Engineer: The target is an AsnC family transcriptional regulator from Thermomicrobia, possibly just one domain of it.

Target sequence: MTKAYVLITTEIGKGDDVYEALSRIEGVSAVNIVAGTYDVVAVLEAADAREIGRLVMGPIQKIDGVMSTVTLMAIR

Starting minibinder: GYEVLSVRMVGARVEPDPNRPGRYIVTLEFLVEVRDDNGELEHYMVYVSRKSDNPDPNEALREMLKPYAIDDEARGFIASALIAVRQ

A model of the two together, with the target as the first chain:
Amino acid sequence: MTKAYVLITTEIGKGDDVYEALSRIEGVSAVNIVAGTYDVVAVLEAADAREIGRLVMGPIQKIDGVMSTVTLMAIR
Amino acid sequence: GYEVLSVRMVGARVEPDPNRPGRYIVTLEFLVEVRDDNGELEHYMVYVSRKSDNPDPNEALREMLKPYAIDDEARGFIASALIAVRQ
């Protein structure tokens, strides 16, 4: 299993919608709305790094209201 | 803290955004080497994705790449992101 953190910025007023959409995605094990530079932080858990990349570049980045993501995944 | 030792871009892609016809999502992929508080080396894969407002996919990519052309700015951005997840 591989774990990654996703730092998300959202369109103004979309934080709750993005939070709810993230919560429904398989592989998203935690979601928190936060203050500061980022609006939402998600934790991903998947079989491997390829699946993490697929989640981020596919369903997560394509959620309506997501503007940008930064994903950090420790390897080795 | 983390000390960022190297940031290497290992991938870049531009994809149509299914929610915004004629617009693109740009993703950069970095391999990052850091030194932790114990002096040990750690490696991170870092993906940075952004919805672009530019209708030209080549220009969307060029705009995304500009901030990472300067090594100090790329390192600063990555270090800030690593600090944010450790809190």

All structures and binding outcomes here are computed by a model, not measured.

The first variant makes Ile25Leu, Met45Val and Ser49Leu in the binder. Ile25 and Ser49 touch target Gln61, and Met45 lies against target Met73. Should I expect binding to stay intact or change?

Analyst: It is predicted to stay intact, so the starting design remains the incumbent. Leu25 keeps Gln61, Val45 shifts to target Ile75, and Leu49 adds target Met57. Binder Pro18, Asn19 and Thr27 lose their contacts, so gains and losses may cancel.

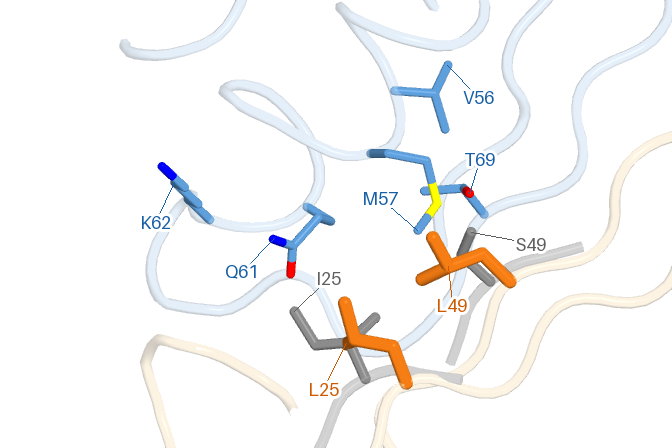
Ser49Leu and Ile25Leu near target Met57, Gln61 and Lys62, with old side chains gray, new ones orange and target residues blue. Each close-up shows one of several predicted models, with close polar atoms joined by dashes; the text follows the consensus of the predictions, so the two can differ.

Engineer: Binder Thr27 touches target Met57, Leu31 grazes target Ile75, and Arg50 rests on target Ser68. Any benefit from Thr27Asp, Leu31Glu and Arg50Phe?

Analyst: None. The set is a large predicted liability. Asp27 and Phe50 keep their partners, but Glu31 has no stable contact, and binder His43 and Tyr44 lose some packing. Placing carboxylates near hydrophobic side chains may be part of the cost.

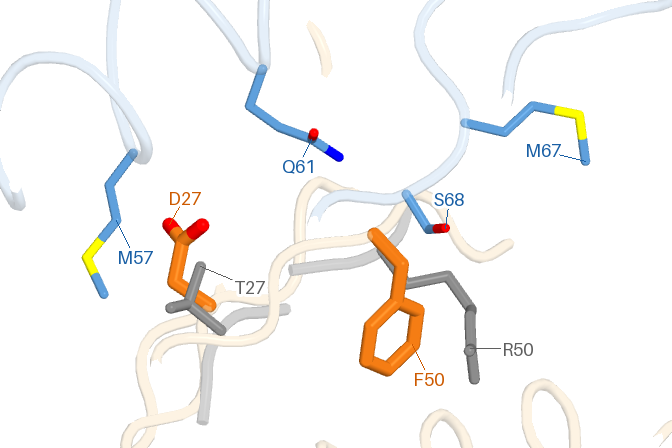
Arg50Phe and Thr27Asp with target Met57, Gln61, Met67 and Ser68.

Engineer: In the binder's third strand, Tyr44 covers target Leu72, Met73 and Ala74, while Tyr47 meets target Gly53 and Thr71. Ala81, in its second helix, also touches Leu72. Weaker or stronger with Tyr44Arg, Tyr47His and Ala81Gly?

Analyst: Much weaker, by prediction, and the model cannot place the binder reliably. All three substitutions give up hydrophobic surface, and glycine tends to destabilize helices, so there are several plausible causes.

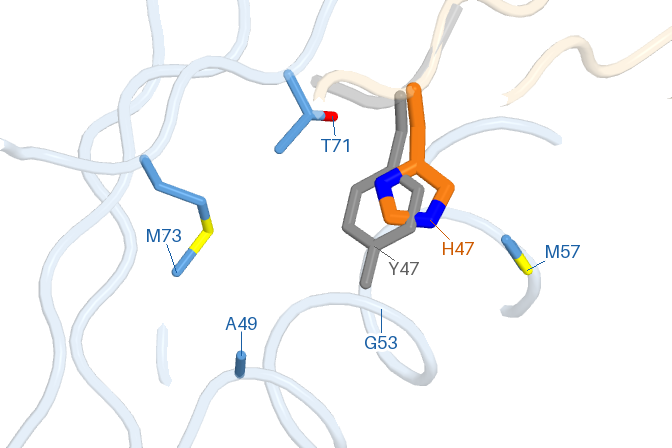
Tyr47His with target Gly53, Met57, Thr71 and Met73.

Engineer: Would the binder do better or worse after Pro18Glu, Tyr44Ala and Ala81Phe? Its loop residue Pro18 touches target Lys62, and the other two share target Leu72.

Analyst: Far worse, apparently, again without a dependable predicted complex. Alanine removes the ring at 44, and phenylalanine may be too bulky for the space at 81.

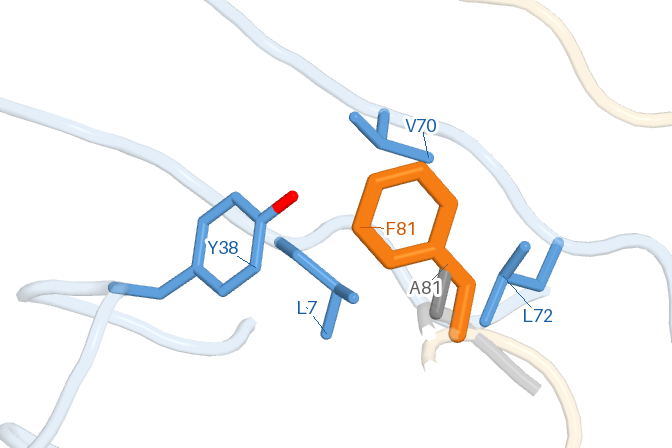
Ala81Phe with target Leu7, Tyr38, Val70 and Leu72.

Engineer: Binder Tyr44, Ala81 and Leu82 all contact target Leu72. In deciding what to keep, should I expect Tyr44Val, Ala81Lys and Leu82Arg to bind worse than the incumbent?

Analyst: Yes, far worse in the prediction, which settles on no trustworthy arrangement. Two positive charges around a leucine would be costly to bury, although the missing tyrosine could matter too.

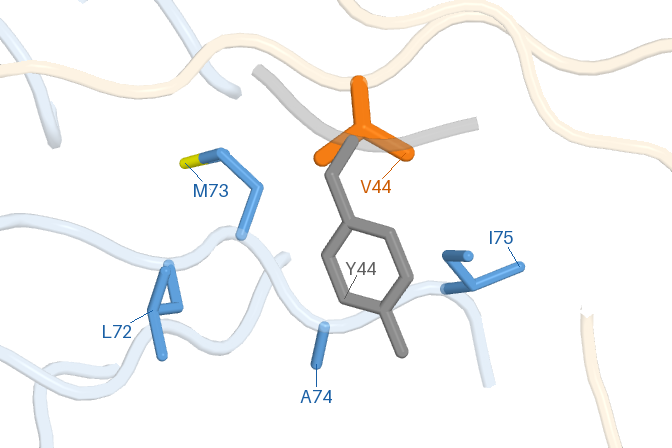
Tyr44Val with target Leu72, Met73, Ala74 and Ile75.

Engineer: Binder Val48 and Phe77 sit on target Val70, and Val85 on target Tyr5 and Leu7. Is the variant with Val48Ala, Phe77Val and Val85Leu an upgrade?

Analyst: No, a predicted downgrade. Ala48 only brushes Val70, and Val77 leaves it, just grazing target Tyr38. Leu85 keeps Tyr5 but trades Leu7 for target Leu72. Shrinking both residues over Val70 probably leaves it poorly covered.

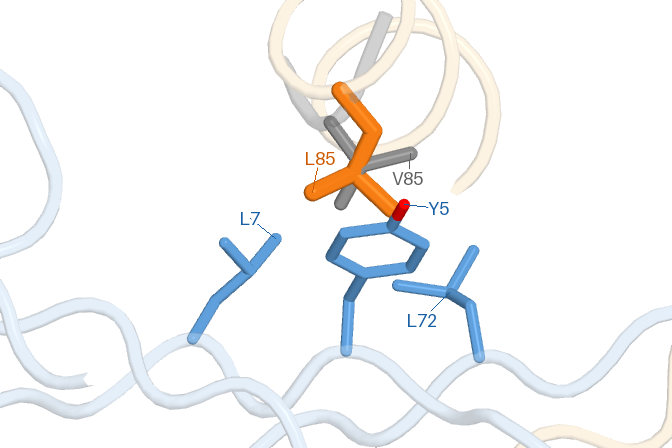
Val85Leu with target Tyr5, Leu7 and Leu72.

Engineer: Binder Asn19 hydrogen-bonds to the backbone of target Lys62, Tyr44 spans target Leu72 to Ala74, and Phe77 covers target Val70. Do Asn19Tyr, Tyr44Thr and Phe77Lys leave binding intact or change it?

Analyst: They change it greatly for the worse, as modelled. Tyr19 touches Lys62 without the hydrogen bond, and Lys77 finds no lasting partner. Thr44 bonds to the target's Met73 backbone and touches Ile75, but binder His43 loses its backbone pairing with Ile75. Losing two aromatic rings and the end of the strand pairing likely outweighs the gains.

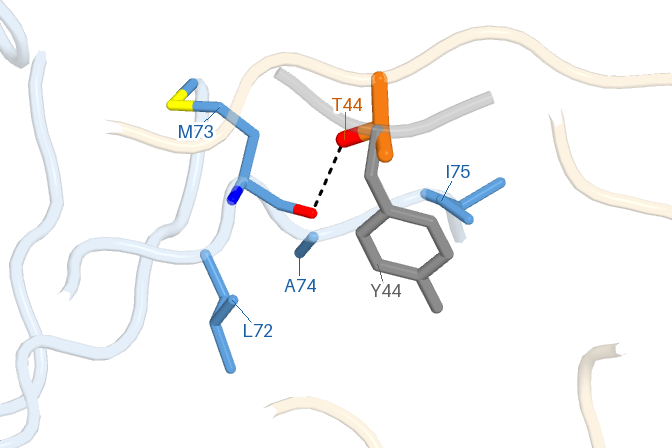
Tyr44Thr with target Leu72, Met73, Ala74 and Ile75.

Engineer: Any binding benefit from Ile25Leu, Val48Glu and Val85Ile? The original residues touch target Gln61, Val70, and Tyr5 with Leu7, respectively.

Analyst: No benefit and no harm is predicted, so the incumbent stays. All three keep those partners, and Leu25 adds target Met57, while the binder's Asn19 hydrogen bond and Pro18 and Thr27 contacts disappear. Glutamate may be tolerated because its methylene groups can still lie against Val70.

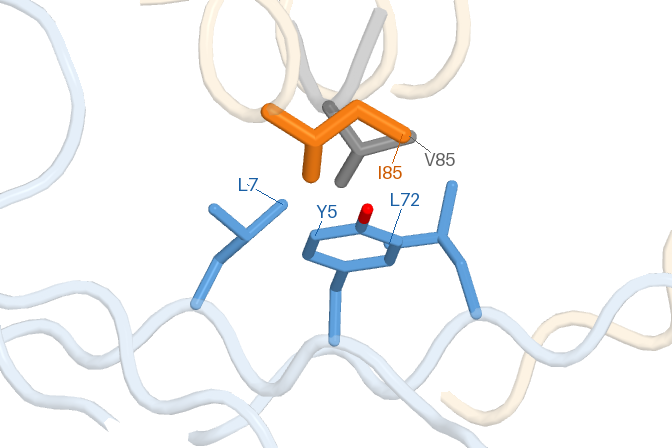
Val85Ile with target Tyr5, Leu7 and Leu72.

Engineer: Binder His43 and Tyr47 pair through their backbones with target Ile75 and Thr71, and Val46 touches target Leu72. Weaker or stronger with His43Val, Val46Thr and Tyr47Gln?

Analyst: Much weaker is the expectation, with no credible bound structure. Backbone pairing remains chemically possible, which suggests the strand also depends on its side chains. Here it loses two rings and gains a hydroxyl beside Leu72.

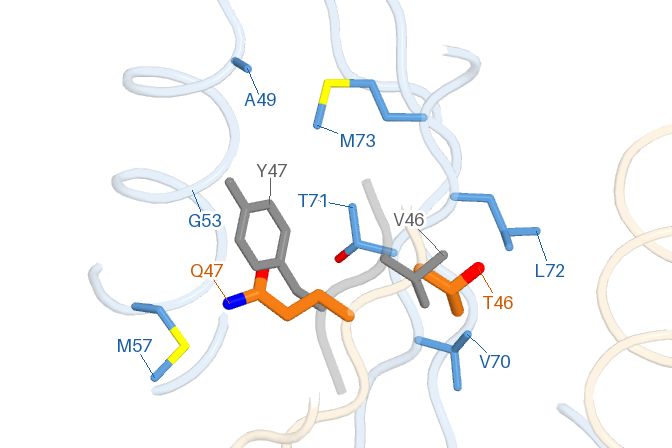
Tyr47Gln and Val46Thr with target Gly53, Met57, Val70, Thr71 and Leu72.

Engineer: Would binding be better or worse after Glu15Lys, Met45Gln and Tyr47Phe? Binder Glu15 has no stable contact, Met45 touches target Met73, and Tyr47 touches target Gly53 and Thr71.

Analyst: Neither, it is predicted to be similar, and nothing is carried forward. Lys15 skims target Met57, and Gln45 keeps Met73 while adding target Ile75. Phe47 loses Gly53 but holds Thr71, so the tyrosine hydroxyl seems dispensable in this setting.

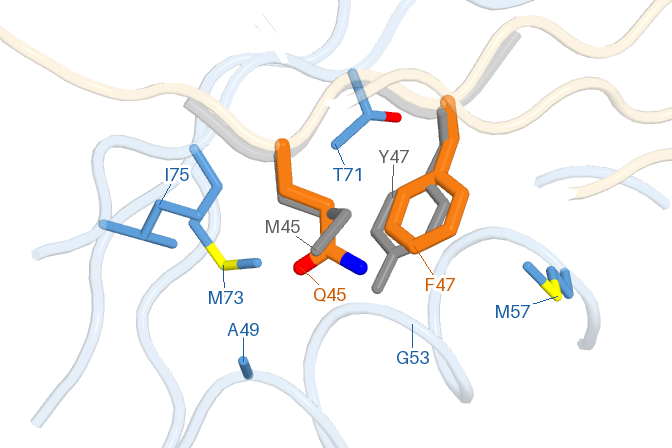
Tyr47Phe and Met45Gln with target Gly53, Thr71, Met73 and Ile75.

Engineer: Binder Lys51 hydrogen-bonds to the backbones of target Ile63 and Val66 and pairs with Met67. Pro18 touches target Lys62, and Val48 target Val70. Should Pro18Ile, Val48Ile and Lys51Glu bind worse than the incumbent?

Analyst: Yes, far worse by prediction. Both isoleucines keep their partners. Glu51 still pairs with Met67, but it loses the other two hydrogen bonds and sits near target Glu11. It is the likeliest cause, since a carboxylate cannot donate to backbone carbonyls as lysine can, and like charges repel.

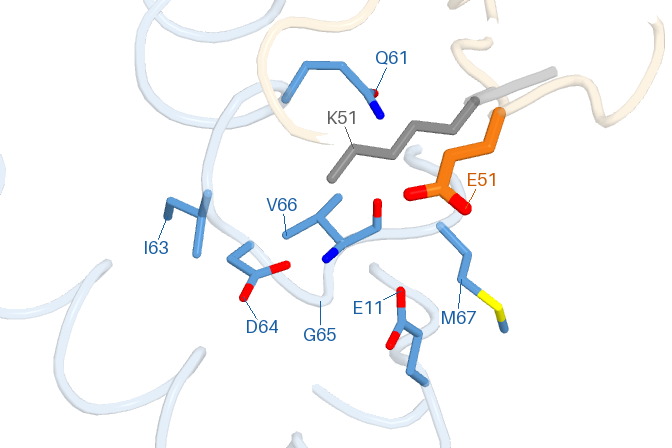
Lys51Glu with target Glu11, Ile63, Val66 and Met67.

Engineer: Binder Thr27 touches target Met57, Tyr44 covers target Leu72 to Ala74, and Met45 pairs with target Met73. Do Thr27Val, Tyr44His and Met45Val make an upgrade?

Analyst: No, a computed downgrade. Val27 keeps Met57, but His44 moves to target Ile75, and binder residues 43 and 45 lose their backbone pairing. New contacts from binder Tyr2 to target Ile75 and Arg76 apparently don't compensate. Val45 kept its pairing in the first variant, which casts suspicion on His44.

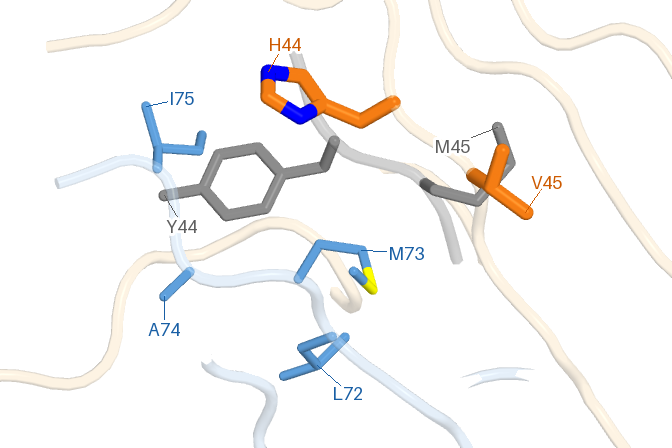
Tyr44His and Met45Val with target Leu72, Met73, Ala74 and Ile75.

Engineer: Should Val32Ala, His43Tyr and Tyr47Trp leave binding intact or change it? Binder Val32 has no regular partner, His43 lies on target Ile75, and Tyr47 on target Gly53 and Thr71.

Analyst: They change it for the better in the prediction, and this becomes the incumbent. Ala32 stays out of contact, and Tyr43 keeps Ile75. Trp47 retains the old contacts and adds target Ile52, Met57 and Met73, while binder Val85 gains target Leu72. The larger indole plausibly fills a hydrophobic hollow between the target's helix and strand, though it isn't tested alone.

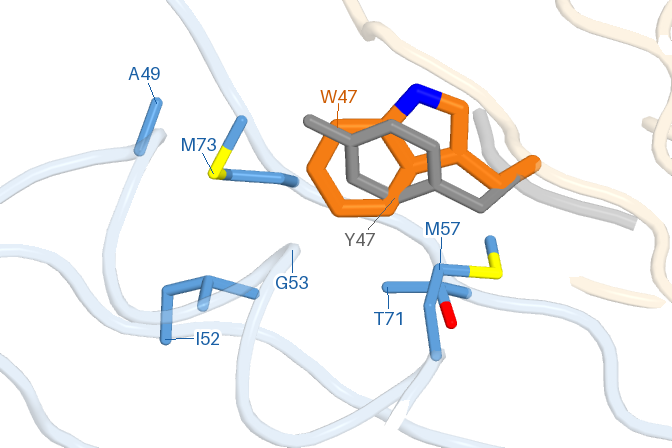
Tyr47Trp with target Ile52, Gly53, Met57, Thr71 and Met73.

Engineer: In this incumbent, Ser49 pairs with the backbone of target Thr69, Leu82 touches target Leu72, and Ala84 meets target Leu7 and Tyr38. Any benefit from Ser49Ala, Leu82Ile and Ala84Glu?

Analyst: None, they are a predicted liability. Ala49 preserves the pairing, but Ile82 hardly reaches Leu72, and Glu84 keeps only Tyr38. The helix probably fits less well against the target's hydrophobic face.

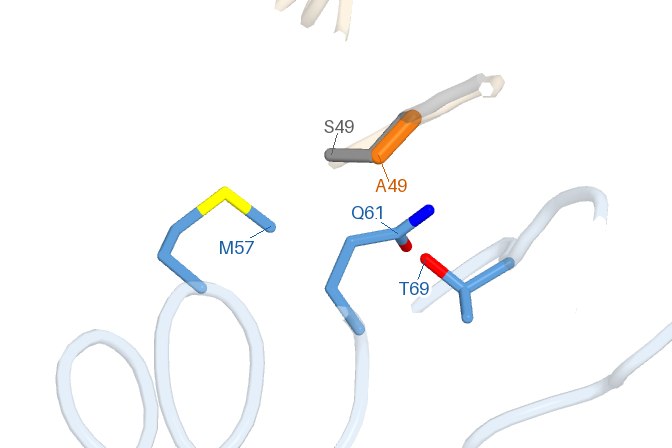
Ser49Ala with target Met57, Gln61 and Thr69.

Engineer: Weaker or stronger with Trp47Phe, Glu73Gln and Leu82Val? Binder Trp47 bridges the target's helix and strand, Glu73 makes no steady contact, and Leu82 rests on target Leu72.

Analyst: Much weaker, according to the model. Phe47 keeps target Thr71 and Met73 but loses Ile52, Gly53 and Met57. Val82 scarcely touches Leu72, and Gln73 stays unengaged. Phenylalanine was tolerated in place of tyrosine, so the drop may combine losing tryptophan's reach with shortening residue 82.

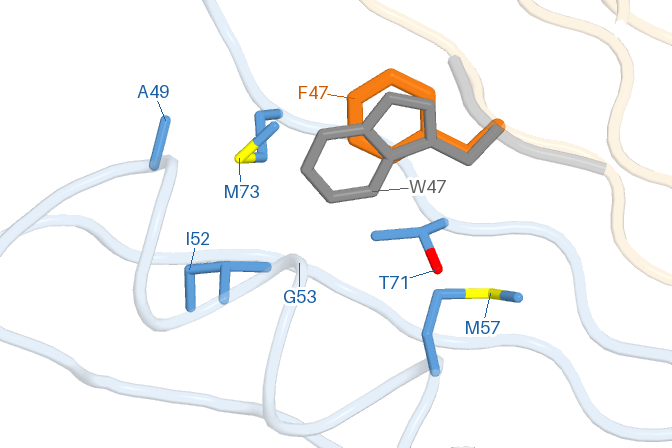
Trp47Phe with target Ile52, Gly53, Met57, Thr71 and Met73.

Engineer: Would binding be better or worse after Glu29Gln, Ser49Ala and Ile70Ser? Binder Glu29 and Ile70 have no stable target contacts, and Ser49 pairs with target Thr69.

Analyst: Better, as predicted, and it becomes the incumbent. Ala49 keeps the pairing and touches target Gln61. Binder Arg13 picks up target Met57 and Ile25 adds target Lys62, while Val85 loses target Leu72. Gln29 and Ser70 remain out of contact, and Ala49 also appeared in a weaker variant, so the contacts don't clearly explain the gain.

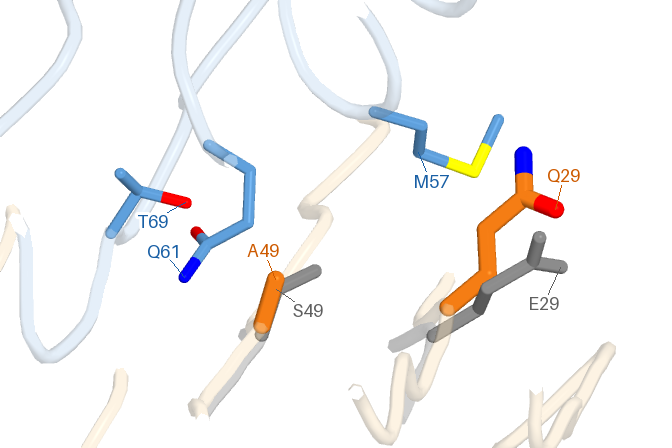
Ser49Ala and Glu29Gln with target Met57, Gln61 and Thr69.

Engineer: Which design comes out best overall?

Analyst: That last variant, predicted to bind far better than the start, with a confidently modelled interface. It carries Glu29Gln, Val32Ala, His43Tyr, Tyr47Trp, Ser49Ala and Ile70Ser.

Final sequence: GYEVLSVRMVGARVEPDPNRPGRYIVTLQFLAEVRDDNGELEYYMVWVARKSDNPDPNEALREMLKPYASDDEARGFIASALIAVRQ

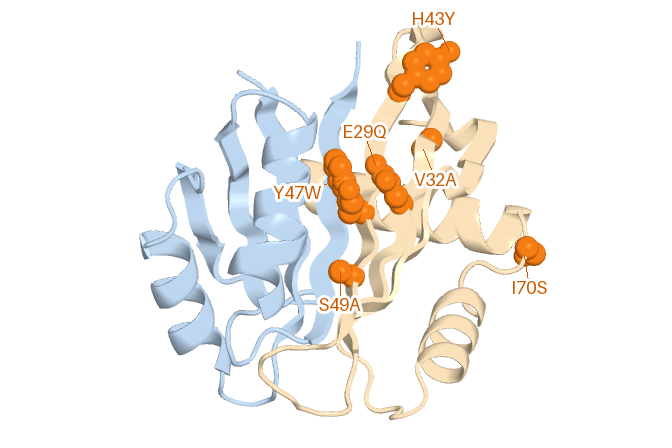
The final complex, with the target pale blue, the binder pale orange and side chains that differ from the start as orange spheres.

Engineer: What does this target want from a binder?

Analyst: The predictions favor a strand, binder residues 43 to 51, that pairs with the target's backbone from Met67 to Ile75. Along it they favor tryptophan at 47, reaching target Ile52, Gly53 and Met57, tyrosine at 44 over target Met73 and Ala74, and lysine at 51, bonding to the target's Ile63 and Val66 backbone. Histidine or tyrosine suits 43, while 45, 48 and 49 accept more variety.

They also favor a hydrophobic binder helix across the target's sheet: Phe77 on target Val70, Ala81 and Leu82 on Leu72, and Ala84 and valine or isoleucine at 85 near Leu7.

Predicted binding falls in variants that replace Tyr44, put a small or polar residue in place of the aromatic at 47 or 77, swap Leu82 for a beta-branched residue, add charge to the helix face, or put an acid at 51 near target Glu11. Since substitutions always come in groups, each of these preferences is an inference.